# A minibinder against the Polyphaga odorant-binding protein A5-like protein

The binder covered a surface of the Polyphaga odorant-binding protein A5-like protein made of several loops, a few strand residues and a helix near the C-terminus. All structures and effects described here were computed, not measured.

Target sequence: MNTTDVVDAVDTAPSAKITITYPGGRTVEFGKELKPEEVKDEPQVCWDAAPDKYYTLLMFDPDAPSRMEPKIADVKHWLVVNIQGCEVKTGEVIAEYMGSGAPQGTGLHRYIFLVFEQKGKMQFKEPKSGKLDKEHRISWSMRKFRRENELGEAYAGNYFVAQWSPFVDEWRKQWEMAANSRGN

Starting binder, 92 residues: DPQDDADFDYLLFFAPGDALLLPIPKKLDFSTPRDFVDEKLGGLSDEELTAKELFRALAEFMSFRAAGLVSEEDFEEFRRAAKEYIRRFRKQ

Predicted starting complex, target first:
Amino acid sequence: MNTTDVVDAVDTAPSAKITITYPGGRTVEFGKELKPEEVKDEPQVCWDAAPDKYYTLLMFDPDAPSRMEPKIADVKHWLVVNIQGCEVKTGEVIAEYMGSGAPQGTGLHRYIFLVFEQKGKMQFKEPKSGKLDKEHRISWSMRKFRRENELGEAYAGNYFVAQWSPFVDEWRKQWEMAANSRGN
Amino acid sequence: DPQDDADFDYLLFFAPGDALLLPIPKKLDFSTPRDFVDEKLGGLSDEELTAKELFRALAEFMSFRAAGLVSEEDFEEFRRAAKEYIRRFRKQ
């Protein structure tokens, strides 16, 4: 991954690629547009991982609420640490996967995946973010996170772009319906 | 202003989840949606008025909505009041 399209969001574009496959067979192809409904669920990911190494996998949006005025960025979409090899399920989930919720009228958002090689198994103090709690996802800093945890340059990367589709509004309504049933 | 709507809509996309983590309210603790917004945000300096503070206010209001305690008209008053603070936040 090496384009001017992402260097403003990352310090150094990694040379190795993360292979990312969403349910339904969609693959992430360096800057191709995917629809929110195609990326709603956690993808399978793979990179050229050493089996005795630990890795950090991160997905973030630097374009919140829009690329033109990203005042709420970064938004943390997925963060898994202490991954052995590329077996993501072995890692500690800090932020559960969250697909694209780009609002109508904000244009294309980049969804950037980075993998960092860790020096070993580490303790991370980053707040947990589940499926429901989003407070610690917004106004986040990938650069600060990387510096505070002494993560070097990204080992591998990839990204897709996405914009609003009617699915985003349907997804929000599903969450509102679930919330309303709790209040019964 | 379309930018105010985009910012509100972005925060609104996330807030219903966090509202589920709050205690279920039994009654309103504010007189009007504008009073609620002003109580949560009105005392904040420009440096204190962050995206996280806007999000917290939105999530809390959504908890009242999820409990069935606010009407659609109340939600629209909330939206108008919140957008005034979003404009202030955006100018930073």

Binder helix 1 ran from the target's P65 and I72 to its L132–E135 loop, lying along the target helix that spans V168 to G183. Binder helix 3 met target I72, E135 and I138, and helix 4 reached target K71. Each design made substitutions in the parent sequence, meaning the best binder up to that point.

## Helix 1 and the target loops

Design 1, D18S, was favored by the calculation. Binder D18 had hydrogen-bonded to the target backbone at K134 and E135, but its charge lay close to that of E135. Serine kept the main-chain bond to target L132 and bonded to the backbone of L132 and K134, probably satisfying the loop without the repulsion. D18S entered the parent sequence.

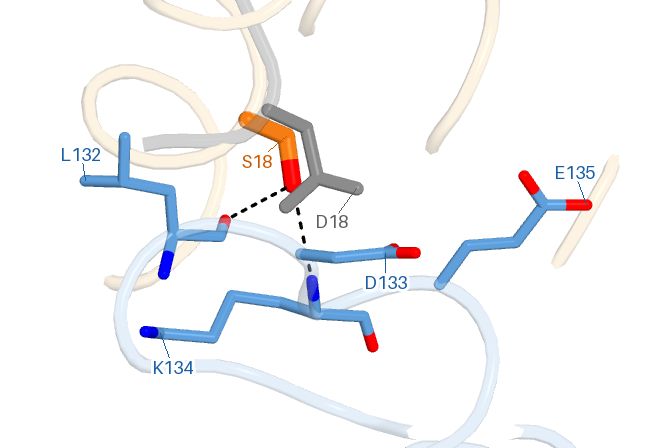
D18S beside target L132, D133, K134 and E135, with the old side chain gray, the new one orange and target residues blue. These views use one predicted model apiece and draw its polar contacts as dashes; the discussion ignores those that don't recur across predictions.

Design 2 combined D7I and L21I, and the modelled interface improved. Binder position 7 exchanged contact with target I72 for a nonpolar contact with P65, while position 21 stayed against target L132 and D133. New hydrogen bonds joined binder Q3, Y10 and K52 to target S66, D61 and the I138 backbone, respectively. Both substitutions were carried forward, their separate contributions unknown.

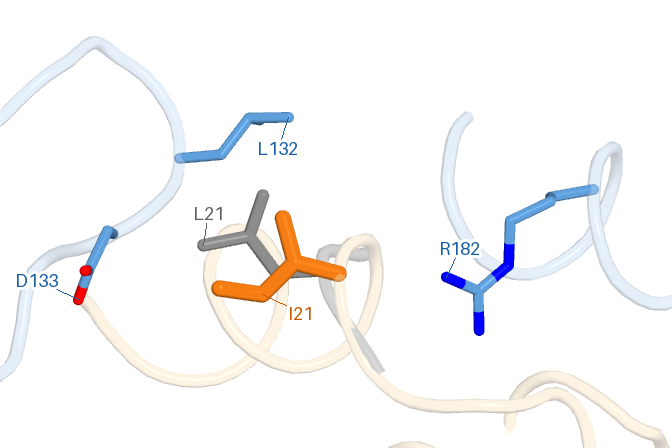
L21I with target L132, D133 and R182.

Design 3 carried F13Y, F14L and L20G, and came out about level with the parent sequence. Binder position 13 lost target W171, position 14 lost target V75 and I138, and G20 retained only its backbone bond to target R182. The thinner packing did not explain the even result, and none of the substitutions was kept.

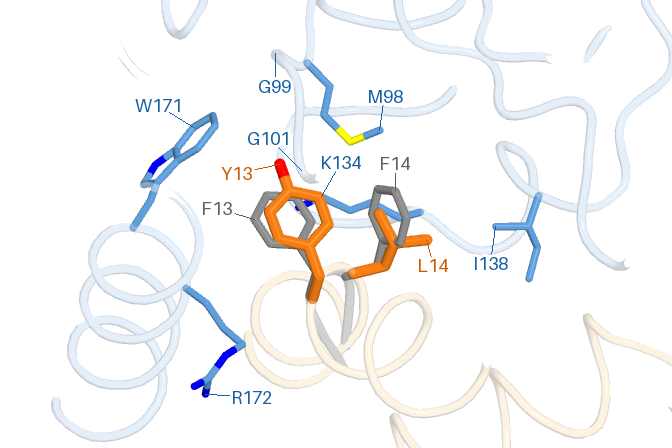
F13Y and F14L among target M98, G101, K134, I138 and W171.

## Around target R182 and E135

In design 4, I24T with R56M left the modelled interface essentially unchanged. In the binder loop, threonine replaced packing against target R182 and G183 with a hydrogen bond to R182. On helix 3, methionine still touched target E135 but could not form the salt bridge. The parent sequence was retained.

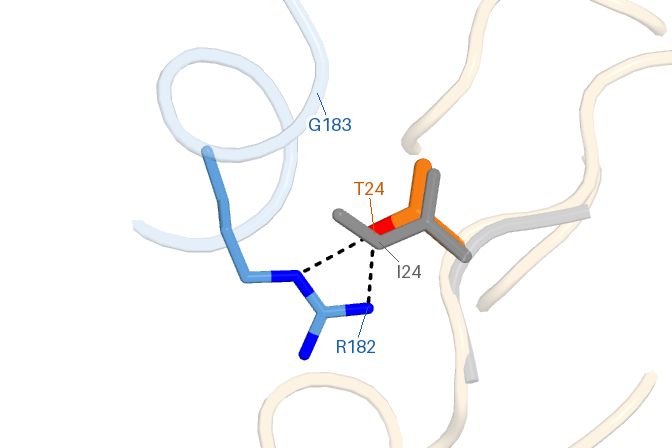
I24T next to target R182 and G183.

Design 5, S18I with P23W, was disfavored and set aside. Binder I18 only grazed target L132, and the hydrogen bonds made by serine disappeared. Binder P23 had brushed target R182, whereas tryptophan found no lasting partner. Loss of the polar bonds at position 18 was a plausible cause, although removing the loop proline could also have mattered.

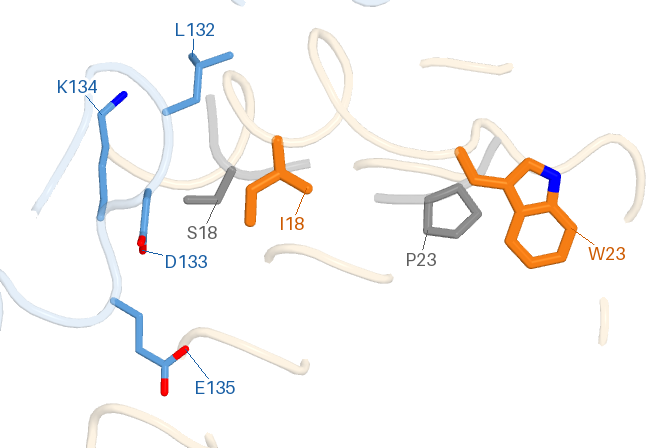
S18I and P23W, shown with target L132 through E135.

Design 6 introduced L20Q alone, to little effect. Near the end of binder helix 1, leucine had lain against target L132, W175, A179 and R182. Glutamine preserved most of that packing, added target A178 and bonded to the W175 backbone, though the bond to R182 was lost. Its methylene groups may have stood in for leucine. It was not adopted.

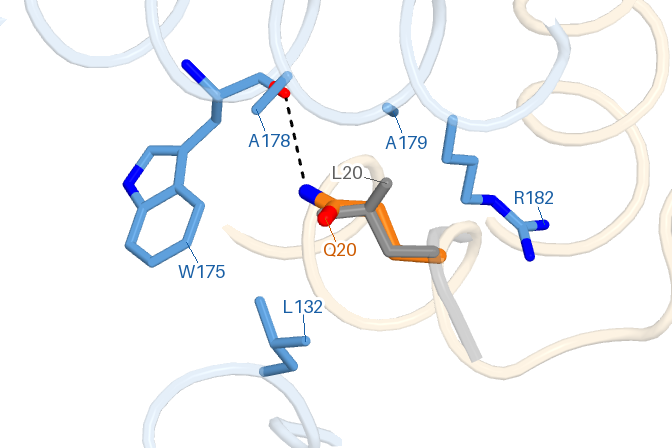
L20Q among target L132, W175, A178, A179 and R182.

With L22Y, K52R and F89T in design 7, the modelled interface deteriorated. Binder position 22 lost its backbone bond to target R182, and the adjacent I21 left target L132 and D133. Binder R52 bonded to the target backbone at E135 and I138, where lysine had used I138 and S139. On helix 4, threonine lost the phenylalanine's contacts with target K71 and I72. This design could not apportion the cost, and it was dropped.

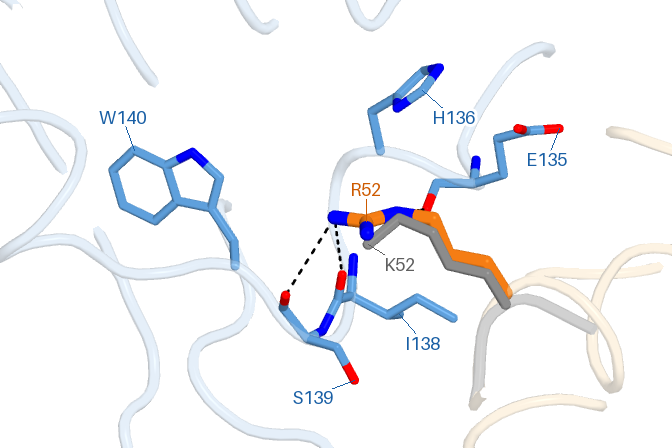
K52R near target E135, H136, I138 and S139.

## The faces of helices 1 and 3

The calculation was indifferent to Y10F in design 8. Without its hydroxyl, the binder ring lost the hydrogen bond to target D61 and the contact with H109, but remained among target A64, P65, I72, V75 and P103. Ring packing therefore seemed more important than the polar tip. Tyrosine stayed in the parent sequence.

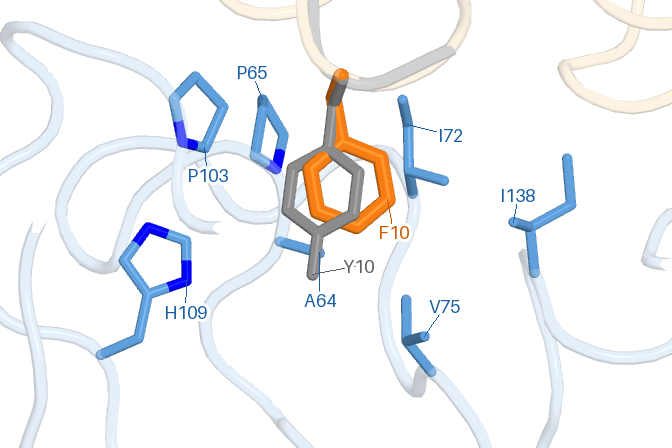
Y10F surrounded by target A64, P65, I72, V75, P103 and H109.

Design 9, A19S, made no appreciable difference and was not kept. Both residues bonded to target R182 through the binder backbone, an interaction that needs no side-chain hydroxyl.

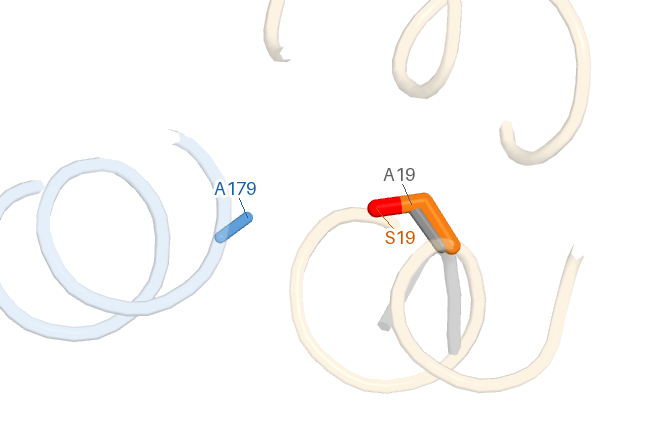
A19S beside target A179.

Design 10 combined I7A, A51T and F55E, and was strongly disfavored. The binder could no longer be placed reliably, so no new contacts could be read. In the parent sequence, I7 had touched target P65, A51 had touched target I72, and F55 had covered target K134, E135 and I138. Replacing that ring with an acid beside E135 was a likely liability, but no substitution was isolated. All were discarded.

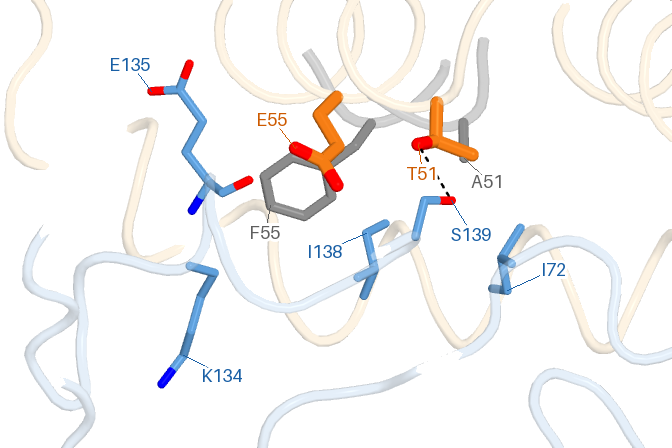
A51T and F55E with target I72, K134, E135, I138 and S139.

In design 11, A51N alone made the modelled interface deteriorate. Asparagine exchanged the alanine's contact with target I72 for a hydrogen bond to target S139, and binder F89 also lost I72. The larger polar group apparently disturbed packing that the new bond could not replace. Alanine was retained.

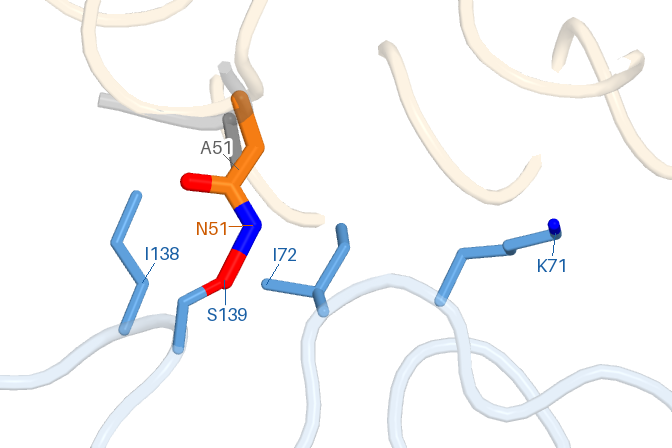
A51N between target K71, I72, I138 and S139.

Design 12 tested L22Y by itself, with a neutral result. Binder I21 lost contact with target D133, but the backbone bond from position 22 to target R182 survived. Tyrosine alone thus did not account for design 7. The parent sequence was unchanged.

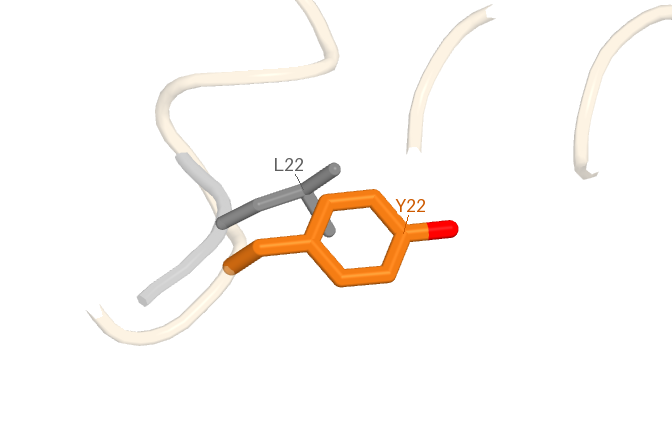
L22Y, with no target residue close enough to be drawn.

Design 13 paired S18T with R56Q and roughly matched the parent sequence, which stood. Threonine reproduced the serine's bonds to target L132 and K134. Since it is branched like isoleucine, this suggested that the hydroxyl was what suited the site. Binder Q56 hardly reached target E135, so the salt bridge again appeared dispensable.

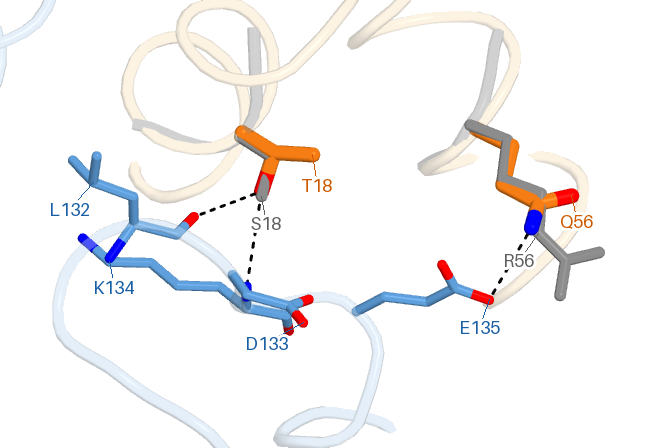
S18T and R56Q beside target L132, D133, K134 and E135.

## Helix 3, the binder loops and the target helix

Design 14 brought together P16V, L22Y and K52R, and the calculation favored it. Binder V16 kept the proline's contacts with target W175 and E176 and added R172. Valine also restores a backbone NH, which may suit helix 1. Binder Y22 held the backbone bond to target R182, while R52 lay against target E135 and bonded to the backbone of E135 and I138.

All three substitutions joined the parent sequence. Design 7 had shared L22Y and K52R, so the contrast suggested a benefit from P16V, a cost from F89T, or both. Neither was tested alone.

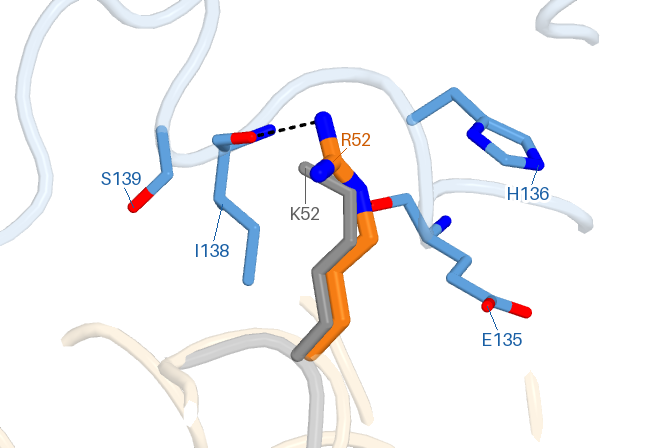
K52R alongside target E135, H136, I138 and S139.

I24P, G43S and K91S, in design 15, left the modelled interface much as it was. Proline in the binder loop kept contact with target R182 but not G183. Binder positions 43 and 91 had no persistent target partner before or after. None was carried forward.

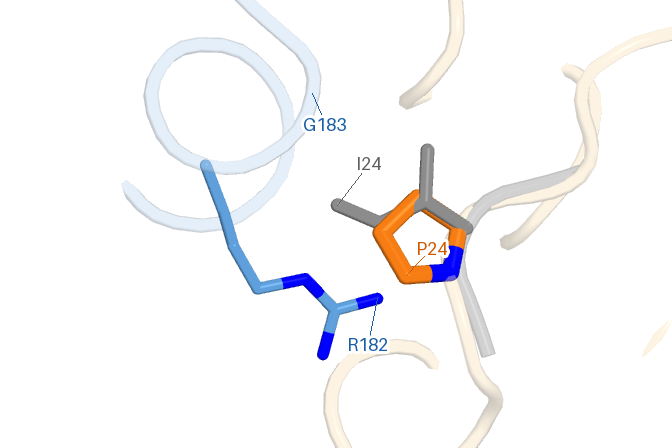
I24P near target R182 and G183.

Design 16, A51F with R52I, was disfavored and not retained. Binder F51 reached target I138 as well as I72, while I52 touched target E135 and I138 without the arginine's hydrogen bonds. Farther off, binder Q3 lost target S66 and E69, and binder A6 lost target P65. Bulk at position 51 may have shifted the binder, but this could not be separated from the lost bonds at 52.

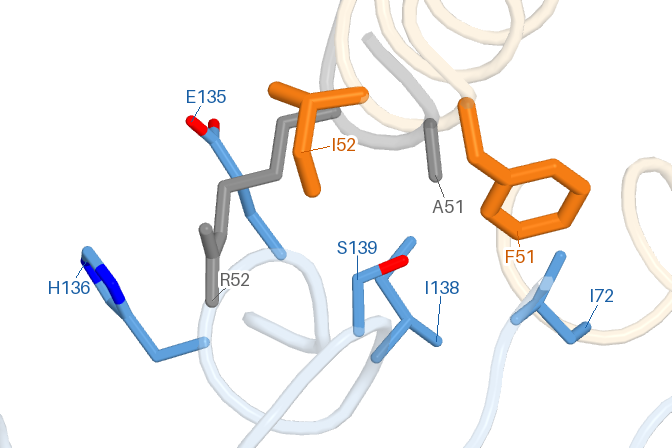
A51F and R52I with target I72, E135, I138 and S139.

Design 17 isolated G43S and showed no real change. Neither residue engaged the target consistently from this binder loop, and glycine remained.

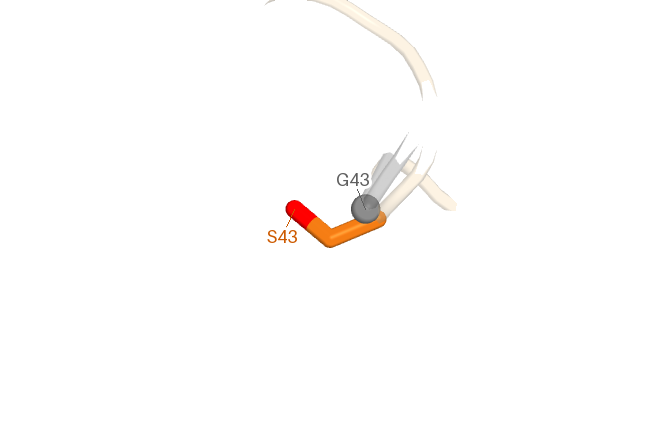
G43S, with no target residue near enough to show.

Design 18 combined F13I, G43S and A82F, and was neither favored nor disfavored. Binder I13 lost target G101 but still met V168 and W171, suggesting that an aliphatic group could serve there. Binder positions 43 and 82 stayed out of regular contact with the target. These substitutions were not adopted.

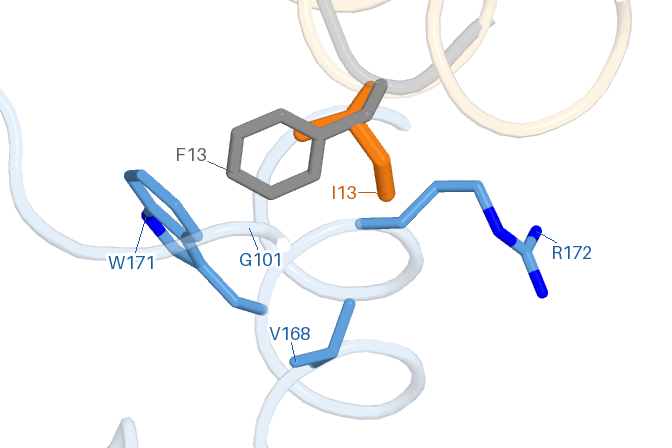
F13I among target G101, V168, W171 and R172.

## The whole interface

Design 14 was the best overall, and the calculation favored it over the start by a large margin. It carried D7I, P16V, D18S, L21I, L22Y and K52R.

Final binder sequence: DPQDDAIFDYLLFFAVGSALIYPIPKKLDFSTPRDFVDEKLGGLSDEELTARELFRALAEFMSFRAAGLVSEEDFEEFRRAAKEYIRRFRKQ

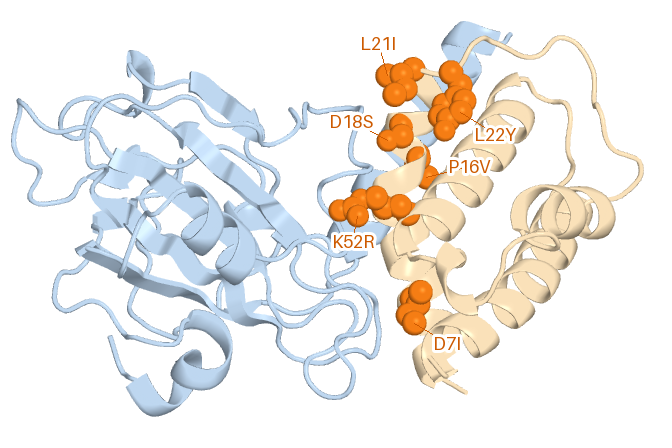
The whole final complex, with the target pale blue, the binder pale orange and side chains that differ from the start as orange spheres.

The predictions favored a largely nonpolar helix 1, with a ring at binder position 10 against target P65, I72 and P103, and with I7, F13, F14, V16, L20 and I21 extending the contact. Positions 13, 14 and 20 tolerated changes. The clearest single gain came from a small, neutral hydroxyl side chain at binder position 18, bonding to the target backbone at L132 and K134.

On binder helix 3, they favored alanine at 51 against target I72, a long basic side chain at 52 reaching the target backbone around I138, and phenylalanine at 55. On helix 4, they favored keeping F89 against target K71 and I72. The evidence for 52, 55 and 89 came only from combined substitutions. The binder's Y10 hydroxyl and R56 salt bridge appeared optional.

For predicted binding, the features to avoid were acidic side chains near target E135, larger residues at binder position 51 and, more tentatively, nonpolar replacements for the hydrogen-bonding groups at binder positions 18 and 52.